Side-chain swaps in a minibinder for an Azospirillum response regulator

The surface this binder covers is a stretch of helix and the loops near it, on a two-component response regulator from Azospirillum. The binder is a helical miniprotein of 88 residues. Nothing here rests on a binding measurement: every structure and every effect is predicted.

Target sequence: MIIVDDSKLSRMHVRAMVLRNKPDWSVVEAANGDELFSTLRDTPVDVAIIDYNMPGDNGVDTAAKLRRSHPGIHIAIITANAQDAVVSGIRAVGAAFMPKPLEEAQVVRFLNSTALPPRRPSPAPQG

Starting binder: SNLFEKYAGKKATKEQALALHEMLIELERDKRIVKGNPELLDEYLREYKDLKRTVKKADKNDLEIPMETAARLAEAYRRVKRKIRKIQ

Folding the sequences together gives this model.
Amino acid sequence: MIIVDDSKLSRMHVRAMVLRNKPDWSVVEAANGDELFSTLRDTPVDVAIIDYNMPGDNGVDTAAKLRRSHPGIHIAIITANAQDAVVSGIRAVGAAFMPKPLEEAQVVRFLNSTALPPRRPSPAPQG
Amino acid sequence: SNLFEKYAGKKATKEQALALHEMLIELERDKRIVKGNPELLDEYLREYKDLKRTVKKADKNDLEIPMETAARLAEAYRRVKRKIRKIQ
């Protein structure tokens, strides 16, 4: 799996929650979308947790690009912004919504959901 | 500061920096509870802002936090959390 967030402490926090619940998982990290796609060139990734607020492309824009190149990937987006437009954008790319402050139970529910087919993008398929 | 002389010149570990980040997240969860209690609100906001500023600064500076600063913030966090638990 990959964690995409410009904050090193935020990545460490999410990494700790993931490994506490999935100790056998391989976890890689990226600080932004460019590093994400650079990493994906030679690292297979089935699961991504992406922070919404990043310099450059935000987490929804990054997830949209990721869905196009990796249609079967499981995506969750973490955000403090729960406005209807933001949540709708998250669901439109077929990503799980995880509101800040992040709770471990939400991360666990997402990780366990990856045993099923990924969420469908809404309203239009992209890839 | 002589208040934390036993920690003078030491840096917090990366694990301690992560613990401070987790404390900040816990205080963010408590905001709704504290808004209903004006007597606690001023202390909460002061300690929240100090912790947030320190954590954000550390995130930009290779996670470096003076140990005395980390110890002070952790103690302030415990004091605020104890007061929050009393009103739950």
């Amino acid at each position: 799996m990959i964690i995409v967030d410009d904050s090193k402490l935020s990545r460490m926090h999410v990494r700790a929650m993931v490994l506490r619940n999935k100790p056998d998982w391989s976890v890689v990290e990226a600080a932004n979308g460019d590093e994400l796609f650079s990493t994906l060139r030679d690292t297979p990734v089935d699961v991504a947790i992406i922070d919404y607020n990043m310099p450059g492309d935000n987490g929804v824009d990054t997830a949209a690009k990721l869905r196009r190149s990796h249609p079967g990937i499981h995506i969750a987006i973490i955000t403090a912004n729960a406005q209807d437009a933001v949540v709708s954008g998250i669901r439109a790319v077929g990503a799980a919504f995880m509101p800040k402050p992040l709770e471990e139970a939400q991360v666990v529910r997402f990780l366990n959901s990856t045993a099923l087919p990924p969420r469908r993008p809404s309203p239009a398929p992209q890839g | 500061s002589n208040l934390f002389e036993k920690y003078a010149g030491k840096k917090a570990t990366k694990e301690q920096a992560l613990a401070l980040h987790e404390m900040l997240i816990e205080l963010e969860r408590d905001k709704r509870i504290v808004k209903g209690n004006p007597e606690l609100l001023d202390e909460y906001l002061r300690e929240y802002k100090d912790l947030k500023r320190t954590v954000k600064k550390a995130d930009k500076n290779d996670l470096e936090i003076p140990m005395e600063t980390a110890a002070r913030l952790a103690e302030a966090y415990r004091r605020v959390k104890r007061k929050i638990r009393k009103i739950q």

On the target, the helix presents K8, L9, S10, M12 and H13, and the loops supply S7, P101, L102 and E103. Every swap is in the binder. Each mutant is made from the current lead and compared with it, beginning with the starting design.

Q: Is binding better after R29Q, or not?

A: Not. It's predicted to be far worse. R29, on the binder's first helix, lies against target P101 and hydrogen-bonds to the backbone of target L102. With glutamine, no reliable complex emerges, perhaps because the shorter side chain cannot reach that backbone.

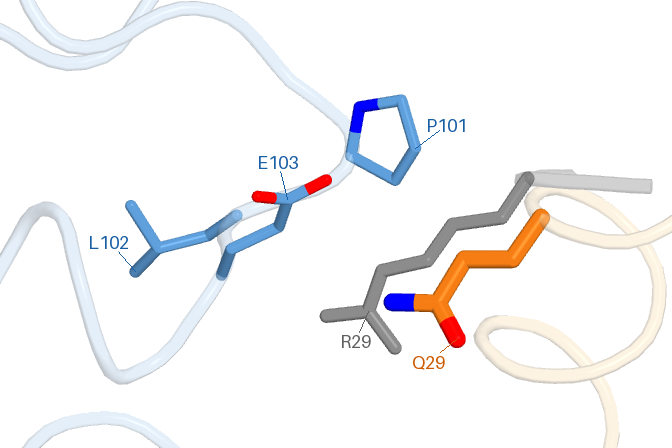
R29Q, with the old side chain gray, the new one orange, and target P101, L102 and E103 blue. Dashes in these pictures mark polar contacts in a single prediction; the text counts only contacts that most of the models share.

Q: How would you describe the impact of L18T on binding?

A: Strongly negative, by prediction. L18, also on the first helix, rests against target M12 and H13. Threonine is smaller and more polar, probably a poor cover for that patch, and the mutant's placement becomes uncertain.

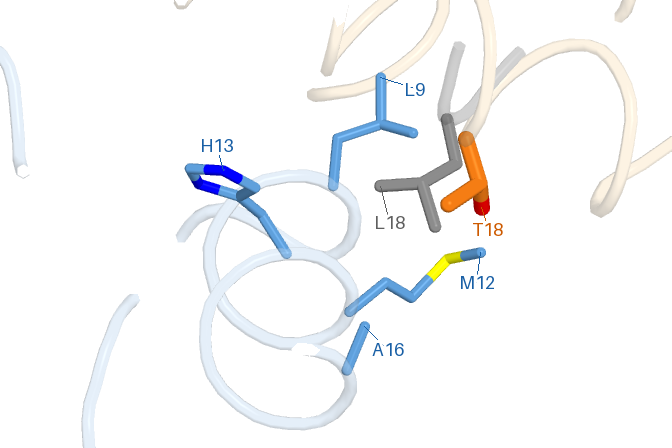
L18T, laid onto the earlier pose, near target L9, M12 and H13.

Q: Briefly: I25V and binding?

A: A predicted improvement, and this mutant becomes the current lead. Isoleucine and valine both meet target H13 from the first helix, so the contacts don't explain the gain. A smaller nonpolar group may simply fit more comfortably.

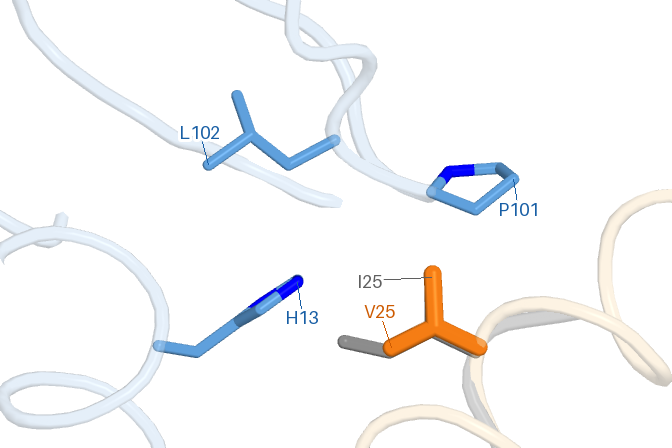
I25V with target H13, P101 and L102.

Q: Is binding better after L18H, or not?

A: Not. It's computed to be much worse, with no dependable binding mode. Histidine has bulk, but its flat, polar ring seems a poor substitute for leucine against target M12 and H13.

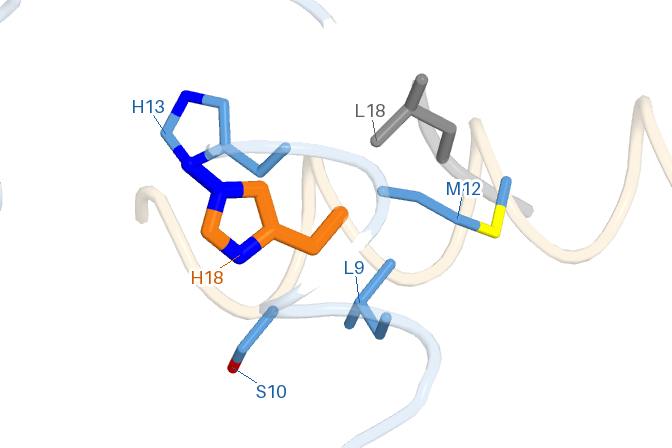
L18H with target L9, S10, M12 and H13.

Q: How would you describe the impact of E28V?

A: Very negative, the prediction says. E28, on the first helix, leans on target P101, whereas the valine mutant cannot be placed with confidence. Reaching the proline may matter more here than being nonpolar.

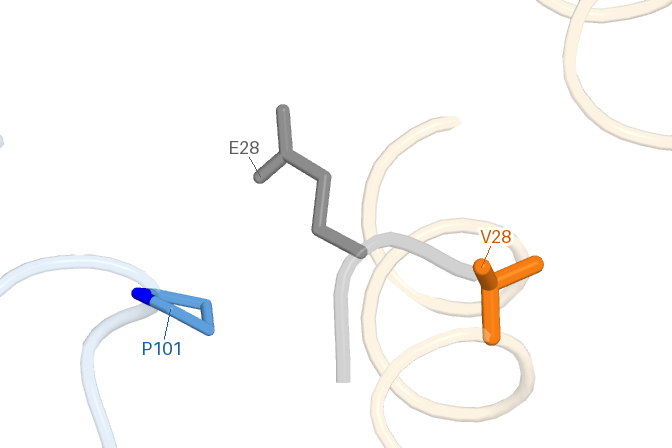
E28V, superimposed on the earlier pose, with target P101.

Q: Briefly: R29A and binding?

A: It's expected to impair it severely. Alanine removes most of the arm that meets target P101, along with the group that bonds to the backbone of target L102. No convincing complex remains.

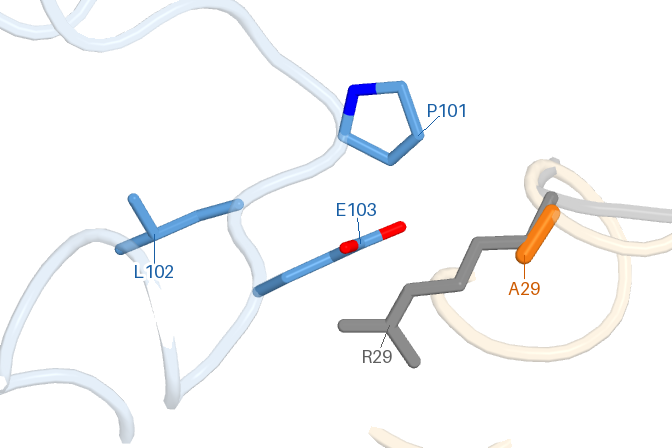
R29A with target P101, L102 and E103.

Q: Is binding better after R29E, or not?

A: Not. It's modelled as far worse, without a settled pose. Glutamate is shorter than arginine and normally cannot donate a side-chain hydrogen bond. All three replacements suggest that the target's P101 and L102 suit a long donor.

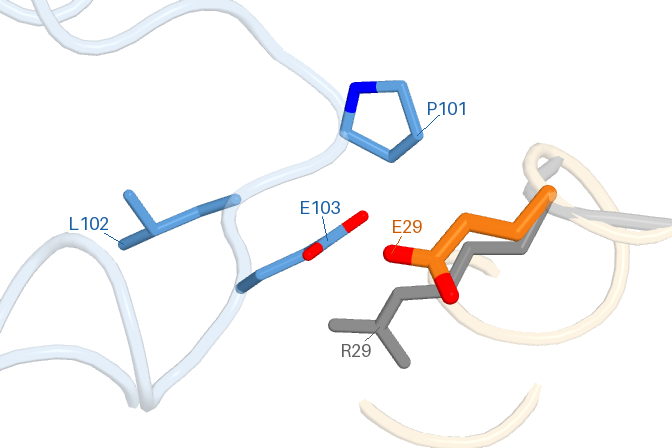
R29E, laid onto the earlier pose, with target P101, L102 and E103.

Q: What impact does D59E have on binding?

A: A large negative one, as predicted by the modelling. D59, on the binder's second helix, nestles against target S7 and L9, hydrogen-bonding to S7 and to the backbone of K8 and L9. Glutamate keeps the charge, yet the docking becomes unreliable. Its extra carbon probably spoils the geometry at the start of the target helix, where backbone NH groups welcome a carboxylate.

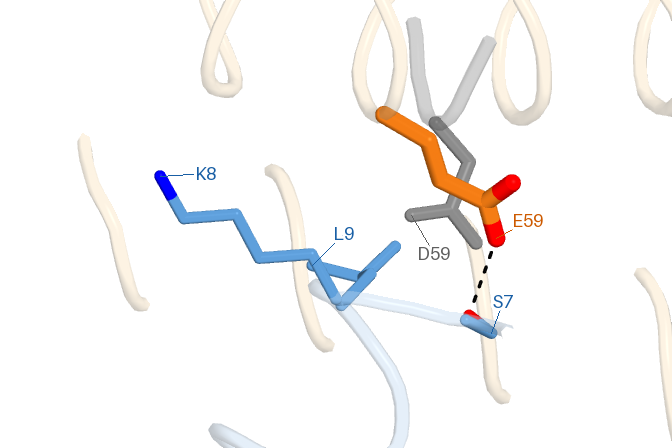
D59E with target S7, K8 and L9.

Q: Briefly: I33K and binding?

A: Predicted to impair it badly. I33, on the first helix, has no steady contact with the target, yet the lysine mutant finds no trustworthy pose. The contacts offer no explanation, though isoleucine may support the binder's own fold.

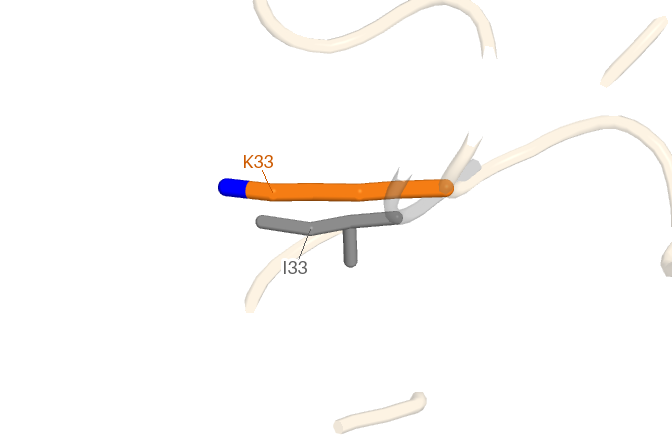
I33K, with no target residue close enough to draw.

Q: Is binding better after D59I, or not?

A: Not. It's expected to be far worse, and the binder's position is left in doubt. Isoleucine's side chain cannot make aspartate's hydrogen bonds to target S7, K8 and L9. Taken with D59E, this suggests that both chemistry and length matter.

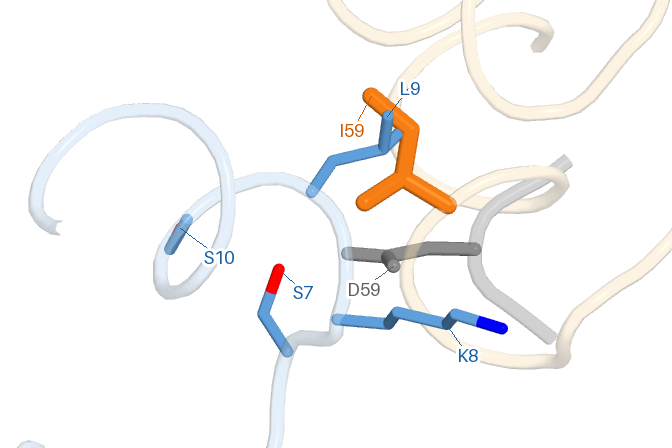
D59I, overlaid on the earlier pose, with target S7, K8, L9 and S10.

Q: How would you describe the impact of L63R?

A: Sharply negative, as computed. From a binder loop, L63 sits against target K8, L9 and M12. Arginine yields no credible arrangement, plausibly because it brings a positive charge onto a greasy patch beside a lysine.

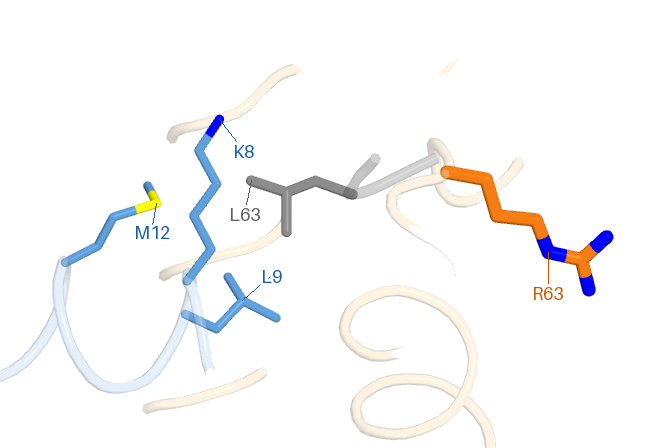
L63R, laid onto the earlier pose, with target K8, L9 and M12.

Q: Briefly: E22R and binding?

A: Impairs it, by prediction. This first-helix position touches target H13 with either side chain. Binder H21 gains a contact with target S10, and binder D62 a salt bridge with target K8, so added contacts need not mean a better design. They leave the decline unexplained, although a positive charge may be unwelcome here.

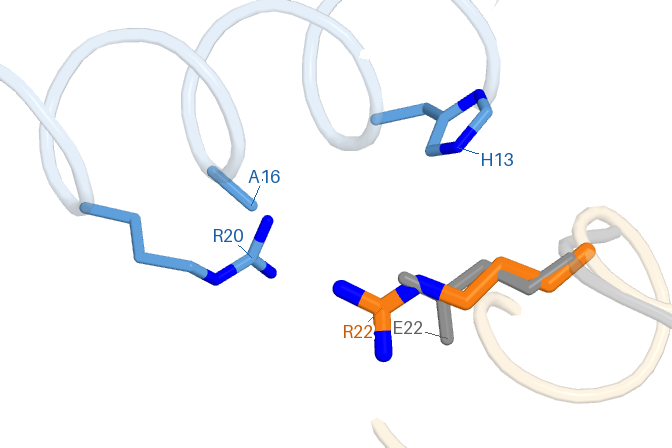
E22R with target H13, A16 and R20.

Q: Is binding better after L18V, or not?

A: Not. It's predicted to be far worse, although valine still meets target M12 and H13. Around it, things shift. Binder K14 leaves target K8 and touches M12, binder H21 reaches target S10, and binder E22 hydrogen-bonds to target H13. However, binder H21 and V25 both lose their hold on that histidine. With threonine and histidine also faring poorly at 18, leucine's length and nonpolar shape seem to seat the helix.

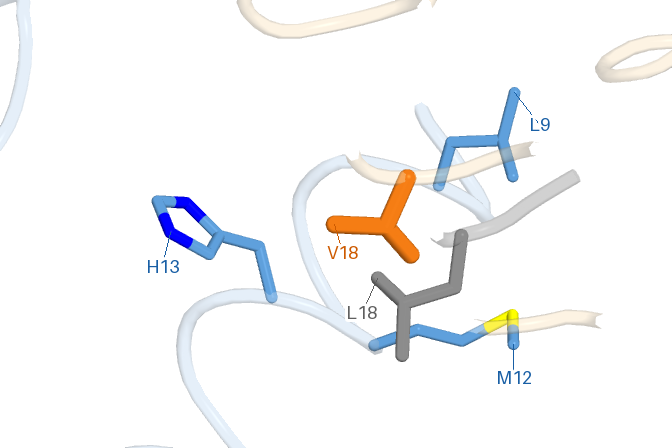
L18V with target L9, M12 and H13.

Q: How would you describe the impact of V25S?

A: Heavily negative, in the modelling. Valine lies against target H13, while serine leaves no well-defined complex. So smaller is not always better here: the position appears to need some nonpolar bulk.

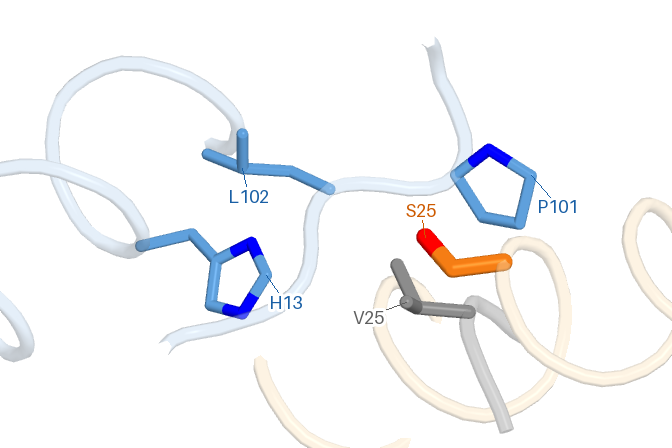
V25S with target H13, P101 and L102.

Q: Briefly: K14P and binding?

A: Predicted to improve it, and the swap joins I25V in the current lead. Binder K14 sits close to the similarly charged target K8, whereas proline just grazes target M12. Relief of repulsion is a likely reason, and proline is often tolerated near the start of a helix, as it is placed here.

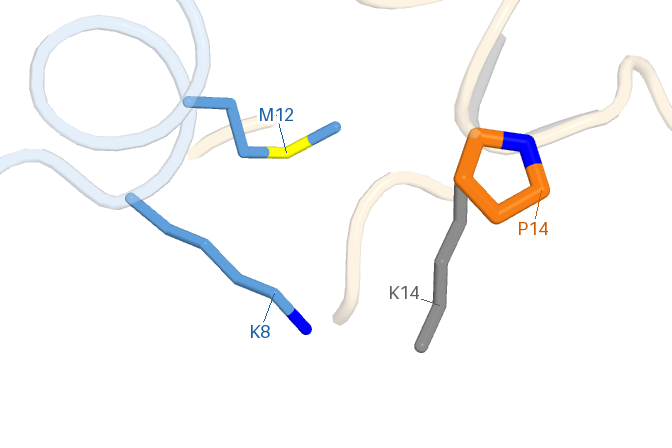
K14P with target K8 and M12.

Q: Is binding better after E22I, or not?

A: Better, yes, by prediction, and the swap is kept. Isoleucine contacts target H13, as glutamate and arginine do. Since the partner is unchanged, we can only infer that a nonpolar side chain suits the ring better than either charged one.

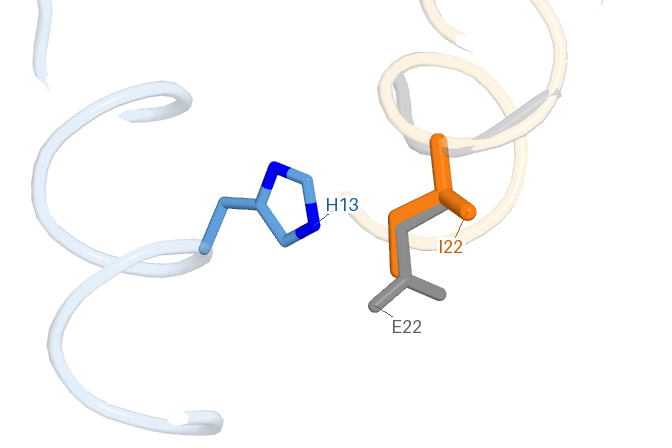
E22I with target H13.

The best design overall carries K14P, E22I and I25V, and its predicted binding is far better than the start's, with a confidently modelled interface.

Final binder: SNLFEKYAGKKATPEQALALHIMLVELERDKRIVKGNPELLDEYLREYKDLKRTVKKADKNDLEIPMETAARLAEAYRRVKRKIRKIQ

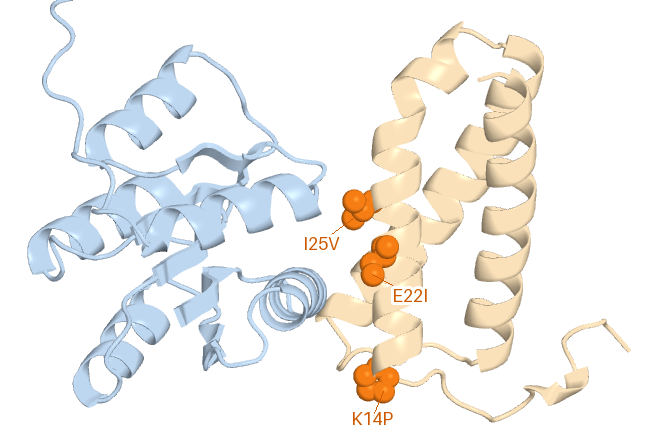
The whole final complex, with the target pale blue, the binder pale orange, and side chains that differ from the start as orange spheres.

So what does this target want? Along its helix, the predictions favor closely fitted, mostly nonpolar cover: binder L18 on target M12 and H13, binder I22 and V25 on H13, binder H21 on target L9 and H13, and binder L63 on target K8, L9 and M12. They also favor two polar anchors, the short carboxylate of binder D59 at target S7 and the adjoining backbone, and the long donor of binder R29 at the backbone of target L102. Binder E28 joins R29 against target P101.

The predictions argue against positive charge at binder positions 14, 22 and 63, against replacing either anchor, and against shortening L18 or E28. They also disfavor polar side chains at 18 and 25, and lysine at 33, even though that position has no steady contact with the target.